The target is the bacterial iron-sulfur cluster assembly protein CyaY.

Target sequence: MEETEFNTLAEATLARIERALDACAADIDYELQAGGVLELEFGDGSKIIINRHAAAREIWVAARSGGFHFRHEDGRWIGTRDGAELFEALGRLASDQAGEAVSFA

Starting nanobody, numbered sequentially along the chain: EVQLVESGGGVVQPGGSLRLSCAASGFISDFLWDYWYRQAAGIERELIASIDSGGRTYYVDSVKGRFTISRDNSENTMYLQMNSLRAEDTGLYYCATFYRSGSYFFQVWGQGTLVTVSS

Folding the sequences together gives this model.
């Protein structure tokens, strides 16, 4: 995958995450920072960081329960260690830190 | 480039204690999470504890109340105090750091330190 194609897909994915957060009832604040870093902040002050790594062609997610790396496979972002789909993984990670069910679907 | 070196592993009896250290060899001015993982023989590496830049800690149920993660920011070193050790705590213990350098985020791993809990 070329870097330009990766950046396009990753930007679209971050925008989709932002839209899901806008529709979410849970107390999650977010900010898109310089360099395309999406920072989520939960009611307890904990964070999730979602970042693009163009050189690796991956989306990286850092959360309380670990760091996770996702590669694009057949129209989805798939975890490099566990095969989890990105939006399902984000739902699980955000639900843990919010203390209530959160879905990014 | 940052490298992590774990130390403090060894052989200990059940009920004993160990303190693991994880020292960074490079300069980290903007870390976000420090993690401890453990890997028992034949099992994938599992997260057991984390600490964020604000000092918030997290533990999996199997170590909660027995293990304590901490960080000395001035030395770029994190620790895992392990008390009330059990045979099932035996394994390789890895530290990992998620940190910012410029516009990029990086995750680096240590080489691992062996903890053996046996009578």

All structures and binding outcomes here were predicted computationally, and none was measured in an experiment.

The first variant was Tyr35Gln/Tyr104Gln. The binder's Tyr35, in CDR1, hydrogen-bonded to the backbone of target Ala63 and Gly66, while Tyr104, in CDR3, grazed target Asn51. The pair was predicted to destabilize the complex severely. No reliable binding mode emerged, possibly because glutamine could not match the reach of Tyr35, although either substitution could have been responsible. The starting design remained the template, meaning the best design so far and the basis for the next variant.

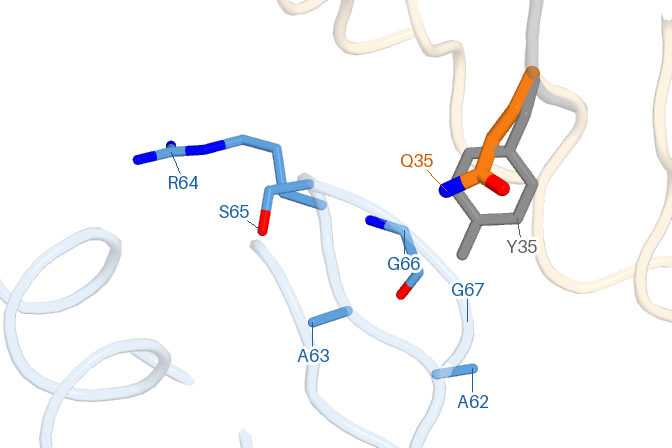
Tyr35Gln overlaid on the template's pose near target Ala63 and Gly66, with the old side chain gray, the new one orange and target residues blue. Throughout, dashed lines are the polar contacts of just the one model drawn; the text goes by what most predictions agree on, which may be fewer bonds.

Arg56Gly replaced a CDR2 arginine that hydrogen-bonded to the backbone of target Asp44 and lay against Gly45 and Ser46. The computed verdict was a loss. Glycine made no lasting contact, and the binder's Tyr35 also lost its bond to target Gly66, suggesting that the long side chain helped steady the wider interface.

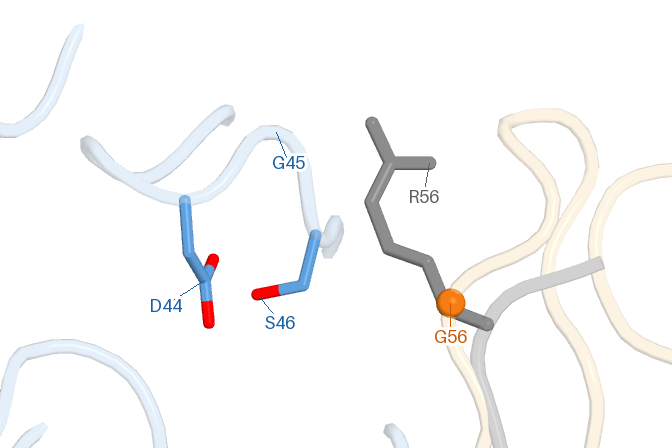
Arg56Gly beside target Asp44, Gly45 and Ser46.

Trp33Leu/Tyr58His changed two aromatics: CDR1 Trp33 covered target Ala62, Ala63 and Arg64, and CDR2 Tyr58 rested on target Arg64 and Ser65. Binding was expected to be greatly diminished. The variant could not be placed with confidence. Smaller side chains probably covered this stretch less well, though their separate effects were unresolved.

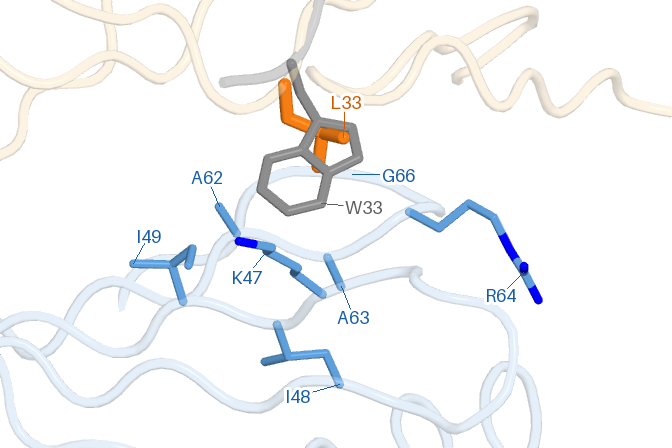
Trp33Leu among target Lys47, Ile49, Ala62, Ala63 and Arg64.

Phe98Tyr/Phe106Asp altered CDR3, where Phe98 sat against target Ala62 and Phe106 only brushed target His53 and Trp60. This was modelled as an affinity-enhancing change, and it became the template. Tyr98 kept the Ala62 contact, reached target Gly67 and hydrogen-bonded to His69, while Asp106 bonded to target His53. Each substitution gave a histidine a polar partner, so either or both may have helped.

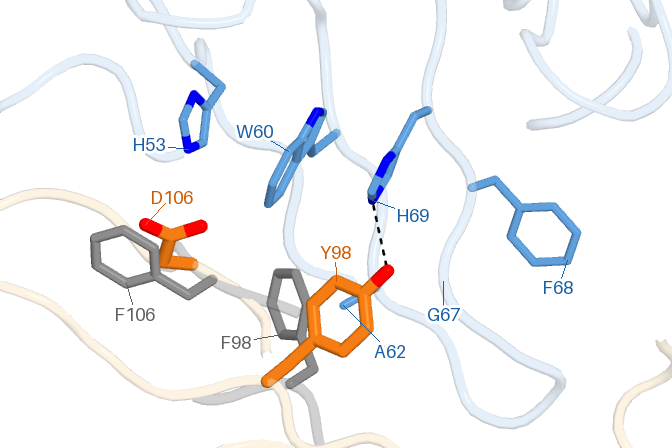
Phe98Tyr/Phe106Asp with target His53, Trp60, Ala62, Gly67 and His69.

Next came Ser50Arg/Phe105Leu. CDR2 Ser50 hydrogen-bonded to the backbone of target Arg64, and CDR3 Phe105 touched target Ile49 while bonding through its own backbone to Asn51. Predicted binding was far lower, with no dependable pose. Arginine may have been too bulky for a site where serine sat close to the target backbone, but the leucine could also have contributed.

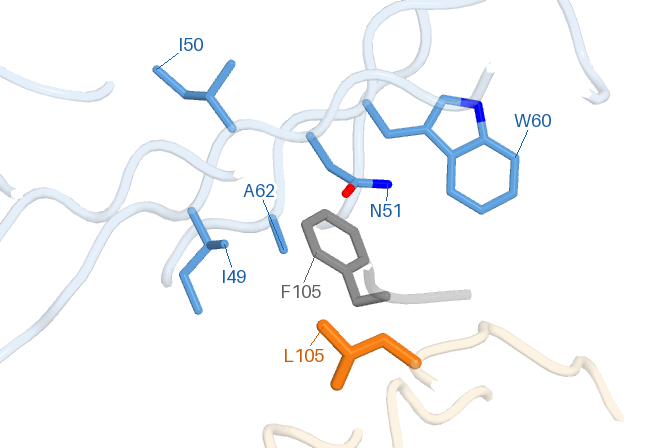
Phe105Leu overlaid on the template's pose near target Ile49, Asn51 and Trp60.

Tyr35Arg/Arg56Tyr exchanged the residue types at two backbone-binding positions. In this template, Tyr35 bonded to target Ala63 and Gly66, and Arg56 to target Gly45. Computed affinity fell sharply, and the complex had no convincing arrangement. Both new side chains can donate hydrogen bonds, so length and shape presumably mattered at one or both sites.

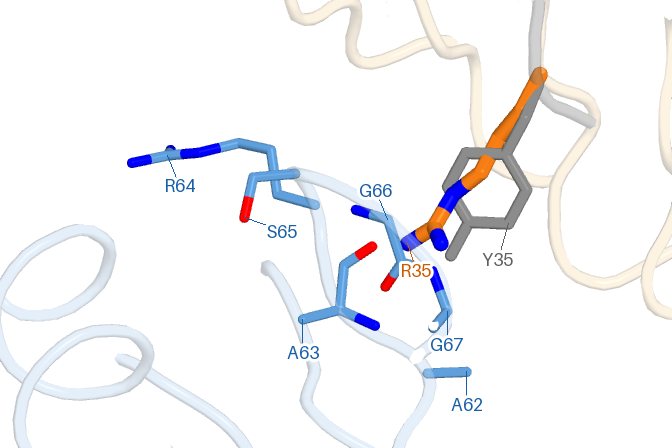
Tyr35Arg overlaid on the template's pose along target Ala62 through Gly67.

Leu32Met/Ser103Thr involved CDR1 Leu32, which leaned on target Ile49, and CDR3 Ser103, which skimmed target Ala34, Gly35 and Val37. The predicted stability of the complex was essentially unchanged, and the template was kept. Methionine still met Ile49 and threonine remained peripheral, as might be expected of conservative substitutions.

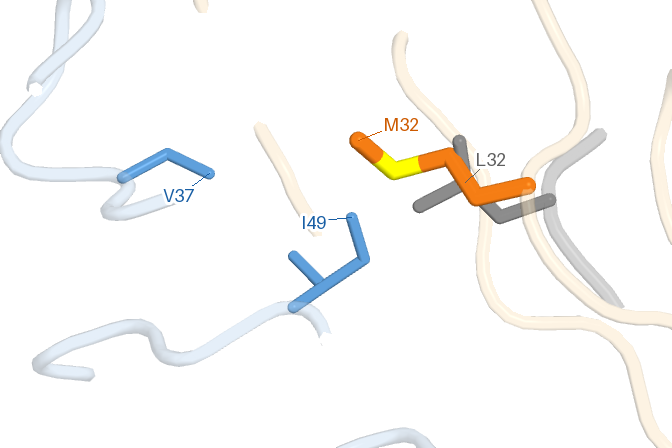
Leu32Met beside target Val37 and Ile49.

Leu32Ile/Tyr58Gly changed that same leucine over target Ile49, along with the tyrosine against target Arg64 and Ser65. The modelled verdict was a heavy loss. The binder shifted, leaving Ile32 without a steady partner and Gly58 just grazing target Ala55. The CDR3 hydrogen bonds to target Asn51 and His53 also disappeared. Removing the ring was a plausible cause, though isoleucine's different branching was not tested alone.

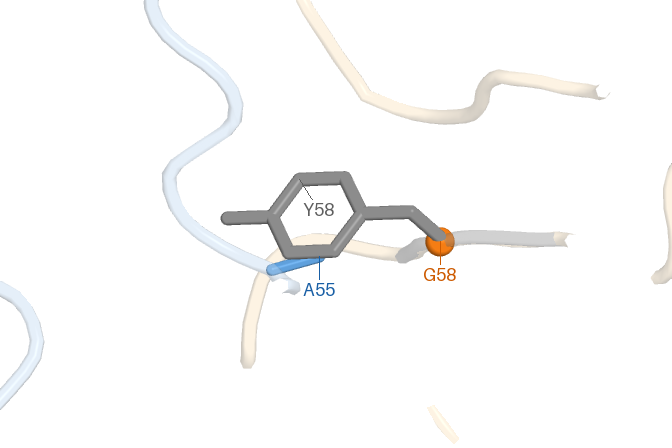
Tyr58Gly near target Ala55, with the template overlaid on the variant's pose.

In Asp34Met/Ser103Gly, the original CDR1 aspartate had no consistent target contact, and Ser103 lightly touched target Ala34, Gly35 and Val37. Binding was expected to improve, and both substitutions entered the template. Neither new residue added a contact, so the local interactions did not explain the gain. Elsewhere, binder Trp33 gained a hydrogen bond to the backbone of target Lys47, and framework Glu44 formed a salt bridge with target Arg81, perhaps reflecting a subtle settling of the binder.

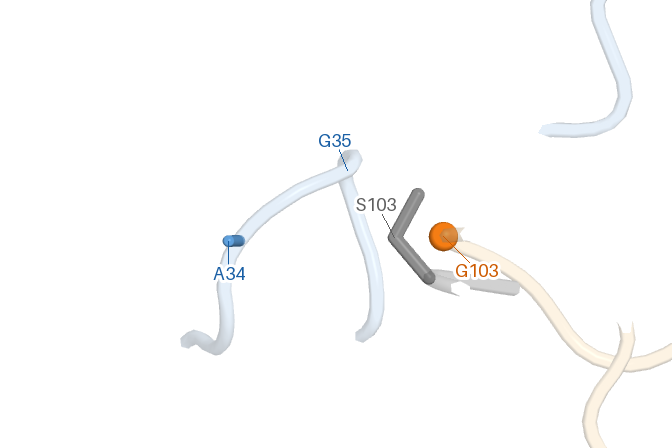
Ser103Gly beside target Ala34 and Gly35.

Tyr35Phe/Tyr104Arg removed the hydroxyl that bonded to target Ala63 and Gly66 and replaced a ring that now rested on target His53. It was predicted to reduce affinity. Phe35 still touched Gly66 but made neither bond, while Arg104 bonded to the backbone of target Arg52, bringing two positive charges together. Binder Arg56 gained a bond to target Gly45, but Trp33 lost its bond to target Lys47. The missing hydroxyl, charge repulsion or both could account for the result.

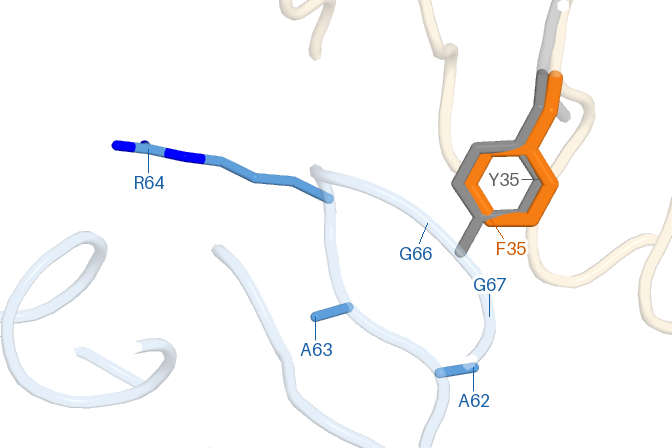
Tyr35Phe near target Ala63, Gly66 and Gly67.

Tyr98Phe, on its own, reverted the residue that contacted target Trp60, Ala62 and Gly67 and hydrogen-bonded to His69. Computed binding was lower. Phenylalanine kept the packing but lost the bond, and although binder Gln107 picked up His69, the links to target Lys47 and Arg81 vanished. This suggested that the hydroxyl itself was valuable.

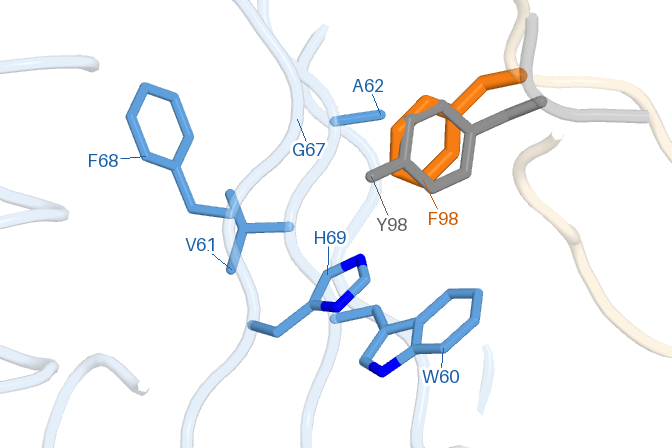
Tyr98Phe with target Trp60, Ala62, Gly67 and His69.

Phe105Val shrank the CDR3 residue that lay on target Val37 and Ile49 and bonded through its backbone to Asn51. Predicted affinity climbed, and this variant became the template. Valine nestled against Val37 and Asn51, and binder Trp33 gained a bond to the backbone of target Ala62, although Tyr104 lost its packing against target His53. A compact, beta-branched side chain may have let the binder sit more snugly on the sheet.

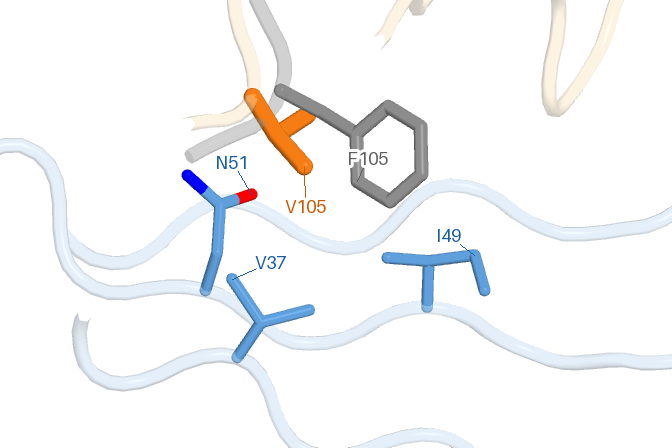
Phe105Val beside target Val37, Ile49 and Asn51.

Tyr98Phe was then made in the Val105 template, where the tyrosine still touched target Trp60, Ala62 and Gly67 and bonded to His69. The substitution strongly destabilized the modelled complex. No trustworthy pose remained, so the bond to His69 may have mattered even more with a smaller residue at binder position 105.

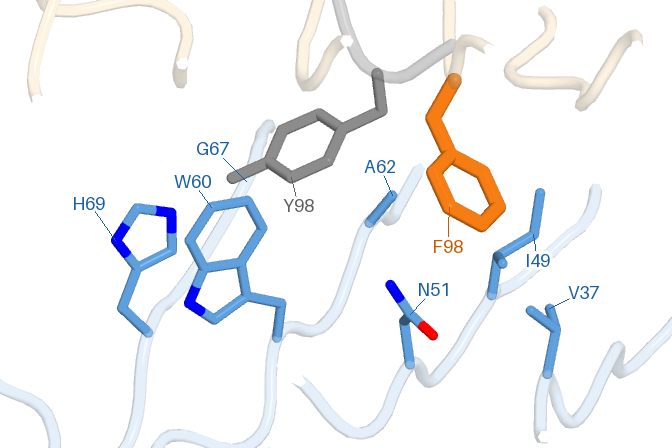
Tyr98Phe with target Asn51, Trp60, Ala62, Gly67 and His69.

Gln107Tyr replaced a CDR3 glutamine lying against target Trp60. The predicted verdict was a large loss. Tyrosine met target Ala62 instead and the binder moved, suggesting that the rigid ring did not fit where the slimmer, flexible glutamine had.

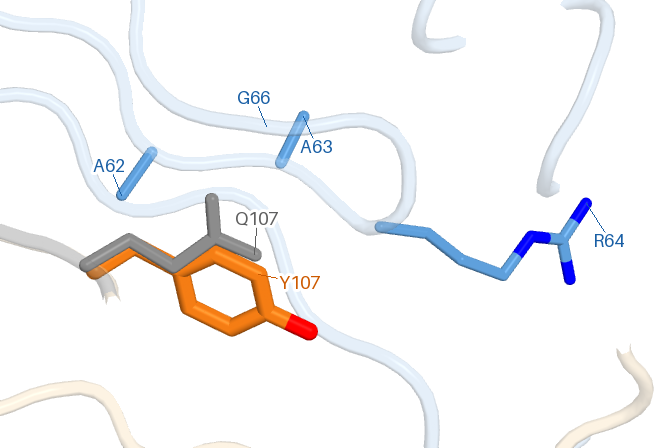
Gln107Tyr near target Ala62, Ala63 and Arg64, with the template overlaid on the variant's pose.

Tyr35Gln/Tyr58Glu changed both the tyrosine bonded to target Ala63 and Gly66 and the one covering target Arg64 and Ser65. Expected binding was much diminished. The binder adopted a different orientation, with Gln35 bonding to target Asn51 and Glu58 touching target His53 and Ala56. The original orientation apparently depended on at least one of these tyrosines.

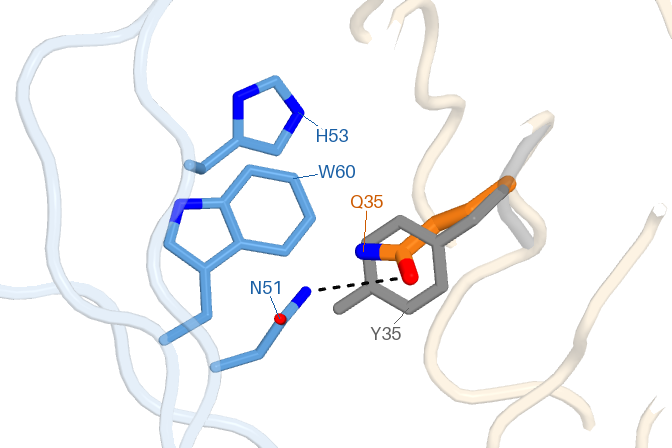
Tyr35Gln near target Asn51, His53 and Trp60, with the template overlaid on the variant's pose.

Tyr58Glu alone replaced the ring against target Arg64 and Ser65. It was computed to be a strongly affinity-reducing change, and no credible pose was found. Although glutamate can pair with arginine, this site seemed to need a broad aromatic surface more than an opposite charge.

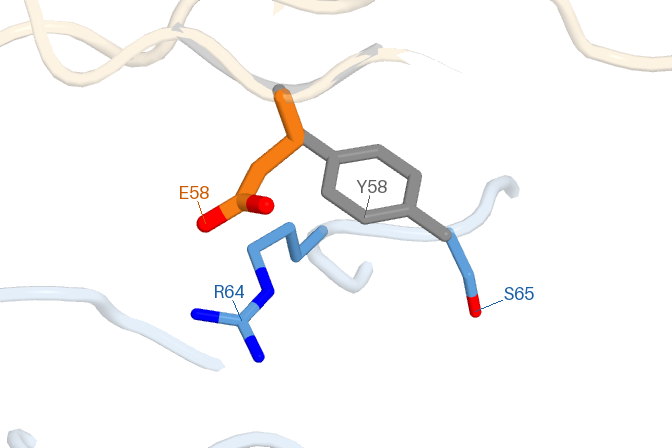
Tyr58Glu overlaid on the template's pose beside target Arg64 and Ser65.

The best design overall carried Asp34Met/Phe98Tyr/Ser103Gly/Phe105Val/Phe106Asp. It had a confidently modelled interface and was predicted to bind far better than the starting nanobody.

Final sequence: EVQLVESGGGVVQPGGSLRLSCAASGFISDFLWMYWYRQAAGIERELIASIDSGGRTYYVDSVKGRFTISRDNSENTMYLQMNSLRAEDTGLYYCATYYRSGGYVDQVWGQGTLVTVSS

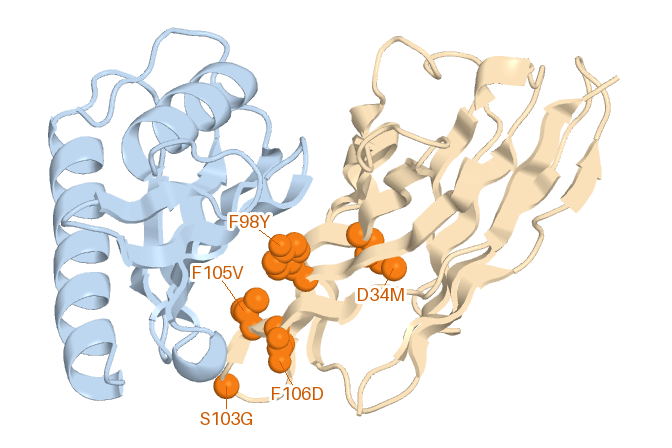
The whole final complex, with the target pale blue, the binder pale orange and side chains that differ from the start as orange spheres.

For CyaY, the predictions favored a binder that covered target Ala62 through Gly67 with aromatics and hydrogen-bonded to the exposed backbone there. Binder Trp33, Tyr35, Tyr58 and Tyr98 carried this patch, assisted by the small, polar Ser50. Single substitutions gave the clearest support to the ring of Tyr58, the hydroxyl of Tyr98 facing target His69, the reach of Arg56 toward target Asp44, and a compact valine at binder position 105. The evidence for Trp33, Tyr35 and Ser50 came from paired substitutions, as did that for Met34, Gly103, leucine or methionine at 32, and Asp106 facing target His53.

The predictions disfavored stripping the side chain from binder position 56, putting glutamate at 58, removing the hydroxyl at 98 and placing a bulky ring at 105 or 107. With less certainty, they also argued against shrinking Trp33, replacing Tyr35 or introducing arginine at 50 or 104.